# Designing an antibody Fv against an HxlR-family regulator

The target is an HxlR-family transcriptional regulator from Labilithrix luteola. The site combines charged helical surfaces with neighboring strands and a proline-rich loop.

Target sequence: MLIAVLEDGPLRFSEIGERIPSIGDRMLAARLKDLECRGVIARSVDAGPPVRVSYTLTDVGRGYKDVANALSKWGKMILESGGPCPKTSGAEAKGASSKAARPRRDD

Starting Fv: VH: QVQLQQPGAELVMPGASVKLSCKASGYTFDIYTMHWVKQRPGEGLEWIGEILFENGKTNDNQKFKGKATLTVDKSSSTAYMQLSSLTSEDSAVYYCARVDLLYSDAEDKEYWGQGTSVTVSS VL: DIQMTQSPSSLSASLGGKVTITCKASQDISKYLAWYQHKPGKGPRLLIHYASKLQPGIPSRFSGSGSGRDYSFSISNLEPVDIATYYCLQDLSPDTFGAGTKLELK

H: and L: mark the binder's heavy and light chains, numbered sequentially along each chain, and unprefixed residues belong to the target. All structures and outcomes here come from computational prediction, with no assay behind them.

At the start, CDR-H2 sits against the target's A47–V51 loop, CDR-H3 reaches F13, K33, R43, V51 and V53, and the light chain meets polar residues including R12, E15, E18 and D25. Each variant is compared with its parent, the best design so far.

## 1. H:L101A/H:S104T/L:S93G

This combination is predicted to be harmful. In the parent's CDR-H3, H:L101 packs against V51 and V53 and H:S104 against F13, while L:S93 in CDR-L3 only grazes P49 and P50. The variant has no reliable pose. Alanine could leave a gap beside the valines, but the three effects can't be separated here.

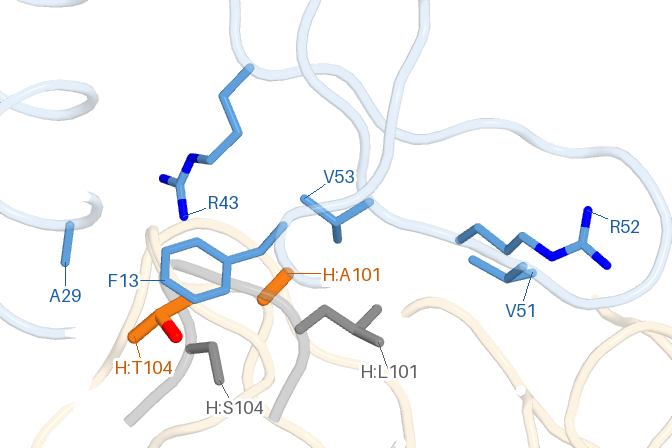
H:S104T and H:L101A near F13, V51 and V53, with old side chains gray, new ones orange and target residues blue. Dashes in these pictures mark polar contacts in a single prediction; only those that persist from model to model count as bonds in the text.

## 2. L:S93D

Aspartate here is predicted to be harmful. The serine's light contact with P49 and P50 gives way to an uncertain binding mode. Prolines offer a carboxylate neither a positive charge nor a backbone NH, so it may be poorly accommodated.

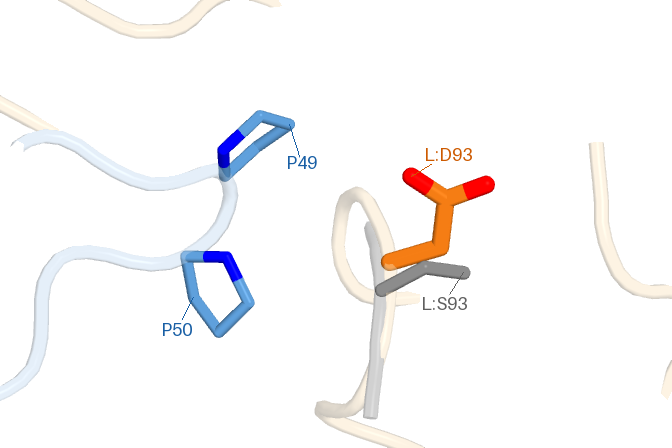
L:S93D beside P49 and P50.

## 3. H:L102W/H:Y103V/L:S93L

The prediction for these three is harmful. The parent rests H:L102 on R43 and H:Y103 on K33, and the variant finds no convincing placement. Tryptophan may crowd the strand, valine may fall short of the helix, or leucine may be too big beside the prolines.

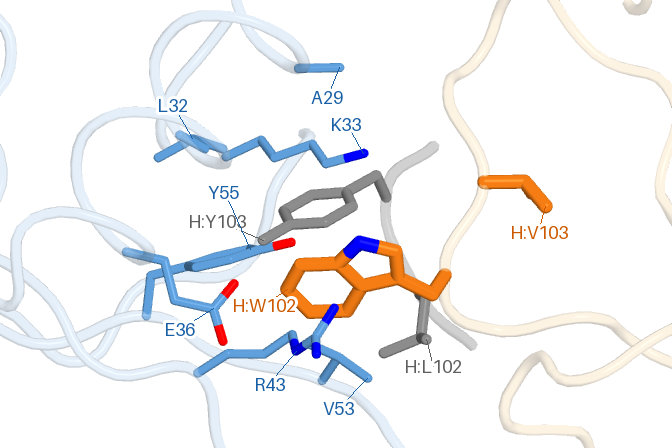
H:L102W and H:Y103V near K33 and R43, with the variant laid onto the parent's pose.

## 4. L:S93G

On its own, L:S93G is predicted to be helpful, and it becomes the parent. Glycine skims P49 and P50 just as serine did, so contacts don't explain the gain. Extra backbone freedom or less bulk might suit CDR-L3, consistent with the aspartate and leucine results. This also points to the heavy-chain mutations as the likely trouble in variant 1.

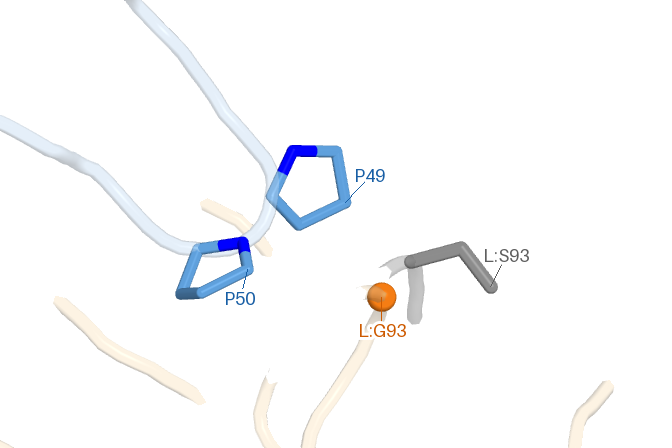
L:S93G next to P49 and P50.

## 5. H:E50V/H:N59F/H:L102I

This set is predicted to be very harmful, leaving no dependable pose. In the parent's CDR-H2, H:E50 packs on P50 and V51 and hydrogen-bonds to the V51 backbone, while H:N59 packs on P49 and bonds to the A47 backbone. H:L102 only brushes R43 and V53.

The target loop has nonpolar side chains, but its backbone still needs polar partners. Valine and phenylalanine side chains can't supply them, a plausible explanation although no mutation is isolated.

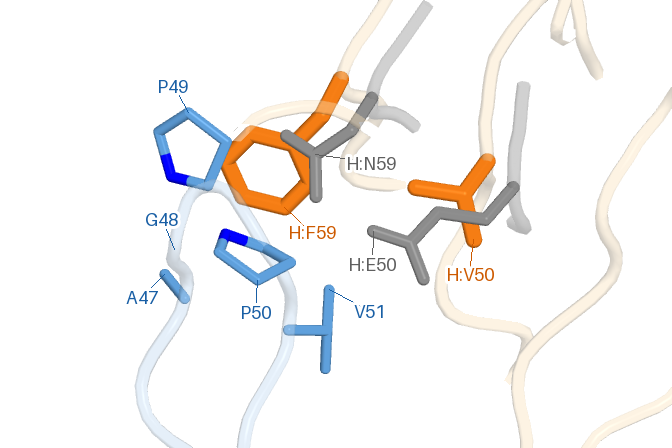
H:N59F and H:E50V along the loop from A47 to V51.

## 6. H:L101V/L:K53R/L:G93Q

These mutations are also predicted to be strongly harmful. The parent has H:L101 against V51 and V53 and a salt bridge from L:K53, in CDR-L2, to D25. The variant can't be placed with confidence. Valine shortens the hydrophobic reach, arginine keeps the charge but changes its geometry, and glutamine replaces the favorable glycine near P49 and P50. Any could contribute.

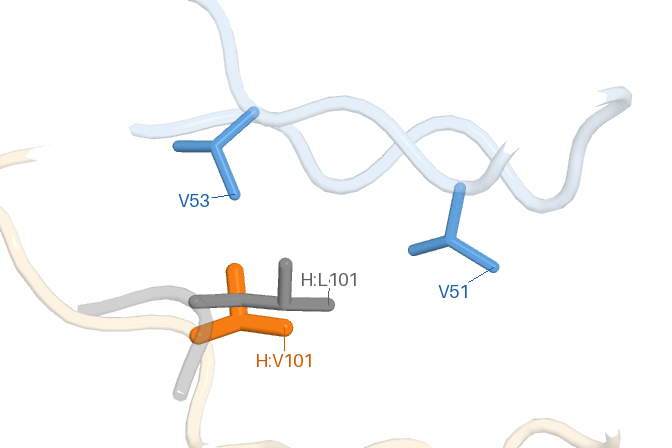
H:L101V near V51 and V53.

## 7. H:L102G/H:S104D/L:L92Y

Together these are predicted to be helpful, and all three carry forward. H:G102 lightly touches R43 and V53, as leucine did, and now Y55 too. H:D104 keeps the packing on F13, though its charge lies close to the like-charged D25. In CDR-L3, L:Y92 turns a glancing contact with R52 into a backbone hydrogen bond, which the starting design also had.

That bond doesn't use the tyrosine ring, so the benefit may come from how the loops settle. No single mutation can take the credit.

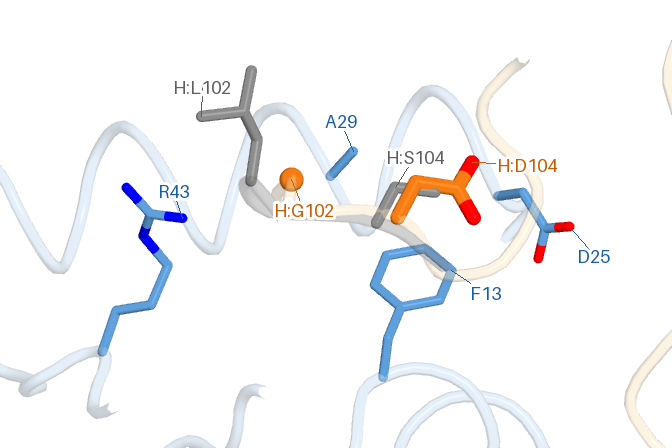
H:S104D and H:L102G with F13, D25, A29 and R43.

## 8. L:Y32N

Asparagine at this CDR-L1 position is predicted to be very harmful. L:Y32 packs against R12 and E15 and hydrogen-bonds to E15, whereas the variant has no well-defined pose. Asparagine can form hydrogen bonds, but probably lacks the reach and surface to cover those long side chains.

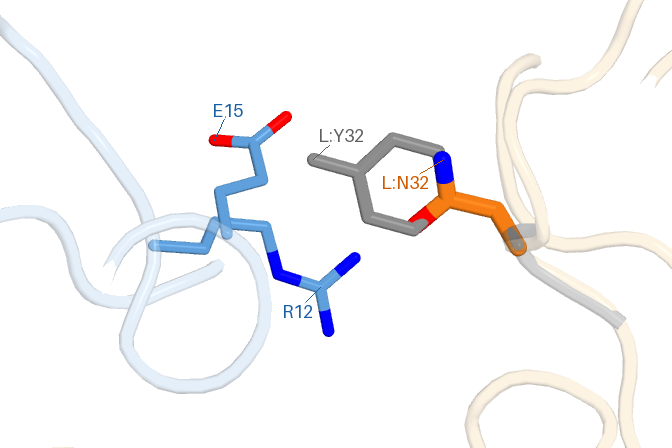
L:Y32N by R12 and E15, with the variant placed on the parent's pose.

## 9. L:Y32L

Leucine is likewise predicted to be severely harmful. The tyrosine's contacts with R12 and E15 again give way to an unreliable pose. Hydrophobicity alone seems insufficient, since leucine offers neither the flat ring nor the hydroxyl.

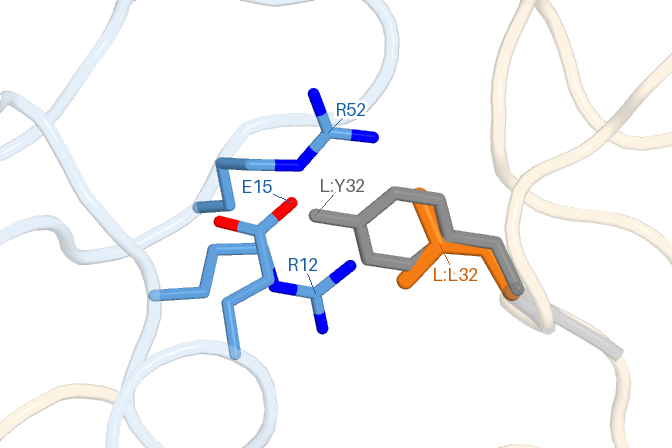
L:Y32L near R12, E15 and R52, with the variant overlaid on the parent's pose.

## 10. H:K109M

H:K109M is predicted to be helpful and is kept. Neither residue at this CDR-H3 position makes steady contact with the target. However, nearby H:E107 gains a salt bridge with R12, packing on R52 and a hydrogen bond to the V53 backbone, and H:D104 no longer sits close to D25. Removing the lysine's charge may let the loop rearrange and present its acidic residues better.

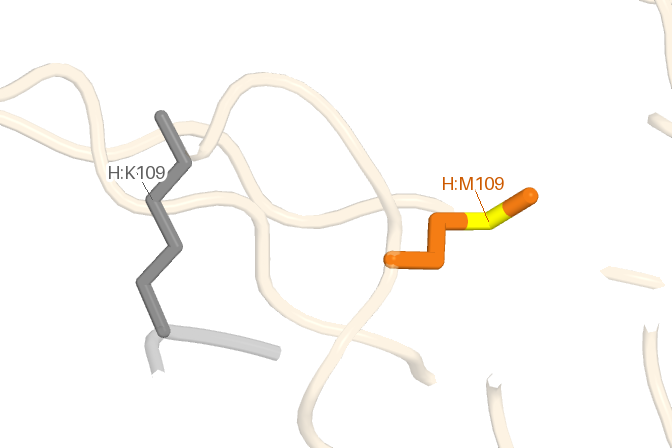
H:K109M with the parent laid onto the new pose and no target residue close enough to draw.

## 11. H:L101Y

Tyrosine here is predicted to be harmful. It keeps leucine's packing on V53 and backbone hydrogen bond to R43, and adds packing on V51 and a bond to that residue's backbone. Across the interface, though, the hydrogen bonds from L:Y50 to E18 and L:K53 to S14 disappear. The larger ring may shift the Fv, buying local contacts at the light chain's expense.

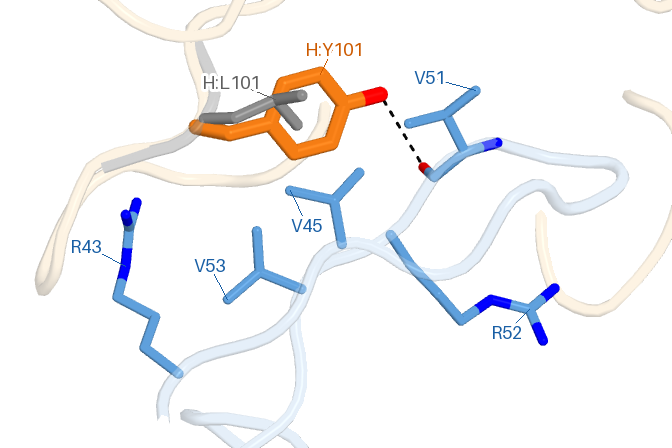
H:L101Y among R43, V45, V51 and V53.

## 12. H:T33V/H:M34I/H:A106P

This trio is predicted to be harmless but no improvement, so the parent stays. In CDR-H1, H:V33 packs on V51 as threonine did, and the other two positions have no steady target contact before or after.

H:L101 gains packing on V45 and H:D104 on A29. Meanwhile H:Y103 loses a backbone hydrogen bond to Y55, and H:D105 loses its packing on F13 and bond to S14. These changes may roughly cancel.

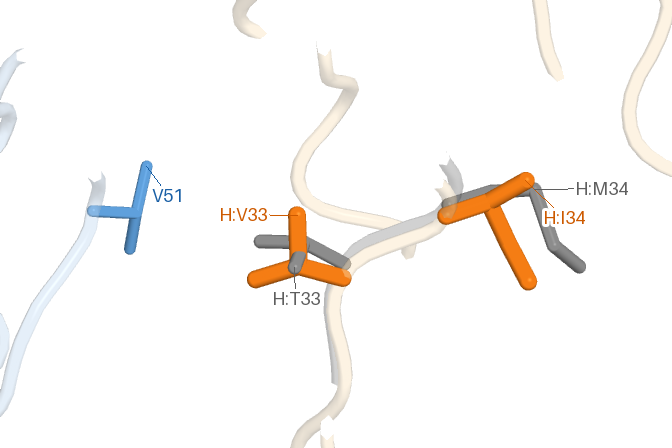
H:T33V and H:M34I near V51.

## 13. H:T33V/H:D108T/L:S30G

With these partners for H:T33V, the prediction is helpful, and the variant becomes the parent. Valine again packs on V51, while H:108 in CDR-H3 and L:30 in CDR-L1 still make no steady target contact.

The gains and losses of variant 12 recur, plus a hydrogen bond from H:E107 to the F13 backbone. Since H:T33V appears in both, the difference probably lies with its companions, perhaps through loop shape or charge.

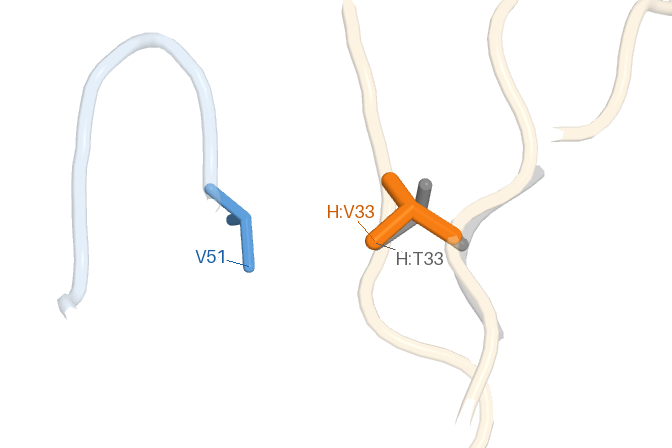
H:T33V against V51.

## 14. H:E50I

Isoleucine here is predicted to be highly harmful. It still packs on V51 but loses glutamate's contact with P50 and hydrogen bond to the V51 backbone. CDR-H3 also shifts: H:Y103 and H:D105 recover the contacts they just lost, while H:L101 leaves V53, H:D104 leaves A29 and H:E107 loses its F13 bond.

The glutamate seems to anchor the pose through the target's backbone, which could also help explain variant 5.

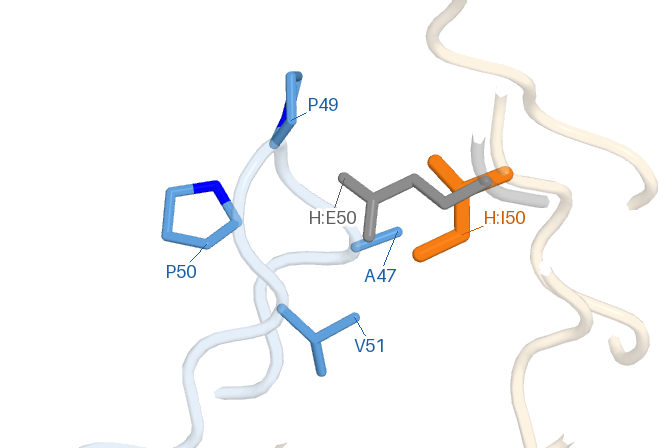
H:E50I facing A47, P49, P50 and V51.

## 15. L:Y32F

Phenylalanine is predicted to be harmless, ranking about level with the parent, which is retained. The ring still packs on R12 and E15. The hydrogen bond to E15 goes, and a backbone hydrogen bond appears between L:D91 and R12. Set beside asparagine and leucine, this suggests that the aromatic ring matters much more than the hydroxyl.

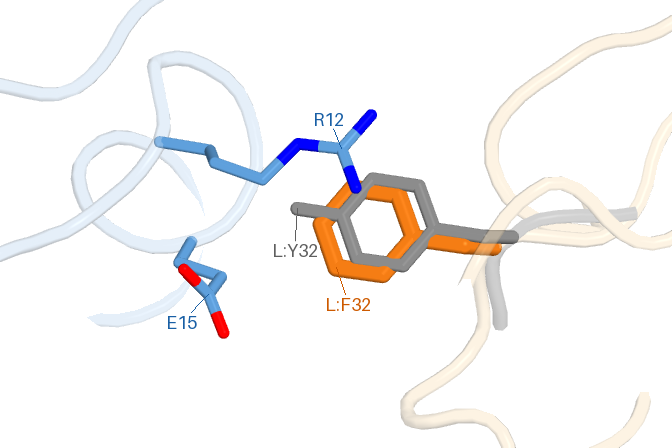
L:Y32F against R12 and E15.

## 16. L:Y50H

This CDR-L2 mutation is predicted to be harmful. Histidine keeps tyrosine's packing on S14 and hydrogen bond to E18, but L:K31 loses its packing on E18 and L:K53 its bond to S14. The smaller ring may support the neighboring lysines less well.

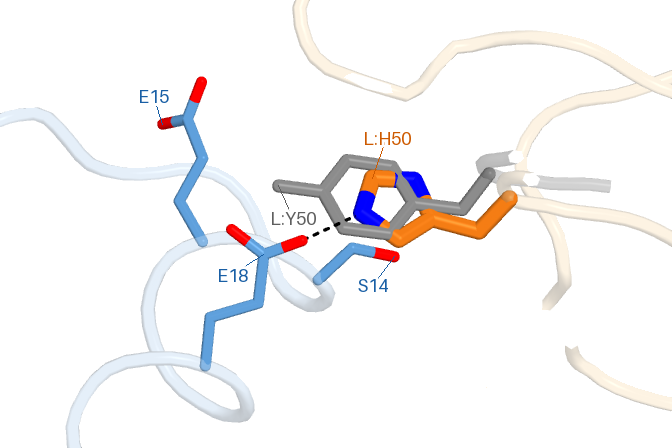
L:Y50H near S14, E15 and E18.

## The final design

The best design is variant 13, carrying H:T33V/H:L102G/H:S104D/H:D108T/H:K109M and L:S30G/L:L92Y/L:S93G. It ranks far above the start, with moderate confidence in its predicted interface.

Final Fv: VH: QVQLQQPGAELVMPGASVKLSCKASGYTFDIYVMHWVKQRPGEGLEWIGEILFENGKTNDNQKFKGKATLTVDKSSSTAYMQLSSLTSEDSAVYYCARVDLGYDDAETMEYWGQGTSVTVSS VL: DIQMTQSPSSLSASLGGKVTITCKASQDIGKYLAWYQHKPGKGPRLLIHYASKLQPGIPSRFSGSGSGRDYSFSISNLEPVDIATYYCLQDYGPDTFGAGTKLELK

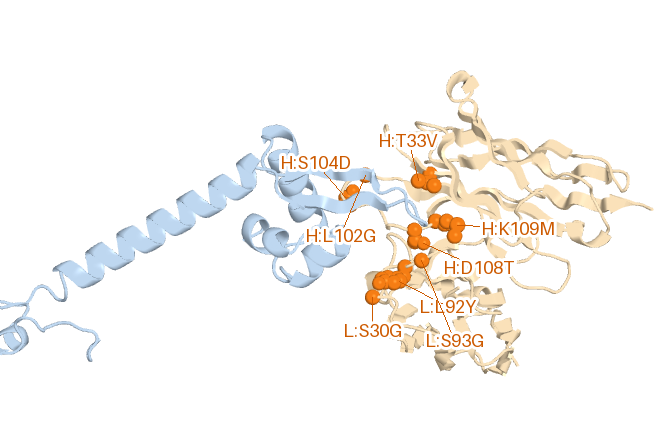
The whole final complex, with the target pale blue, the binder pale orange and side chains that differ from the start as orange spheres.

## What this target wants from a binder

At the A47–V51 loop, the predictions favor polar partners for the backbone, H:E50 and H:N59, with H:V33 and L:P94 packing alongside. The evidence is strongest for the glutamate. Glycine is preferred at L:93, next to the prolines.

In CDR-H3, they favor leucine at H:101 against V45 and V53, with H:L101 and H:G102 bonding to R43 through their backbones. H:Y103 lies between helix and strands and hydrogen-bonds to E36, H:D104 packs on F13 and A29, and H:E107 pairs with R12, though none of these three is tested alone. Methionine beats lysine at H:109, apparently indirectly.

On the light chain, they favor an aromatic ring at L:32 over R12 and E15, and tyrosine at L:50 by S14 and E18. L:K31 and L:K53 supply the positive charges that meet E18 and D25.

The changes to avoid, on these predictions, are an aliphatic residue at H:50, asparagine or leucine at L:32, aspartate at L:93, histidine at L:50 and tyrosine at H:101, where extra local contacts come with losses elsewhere.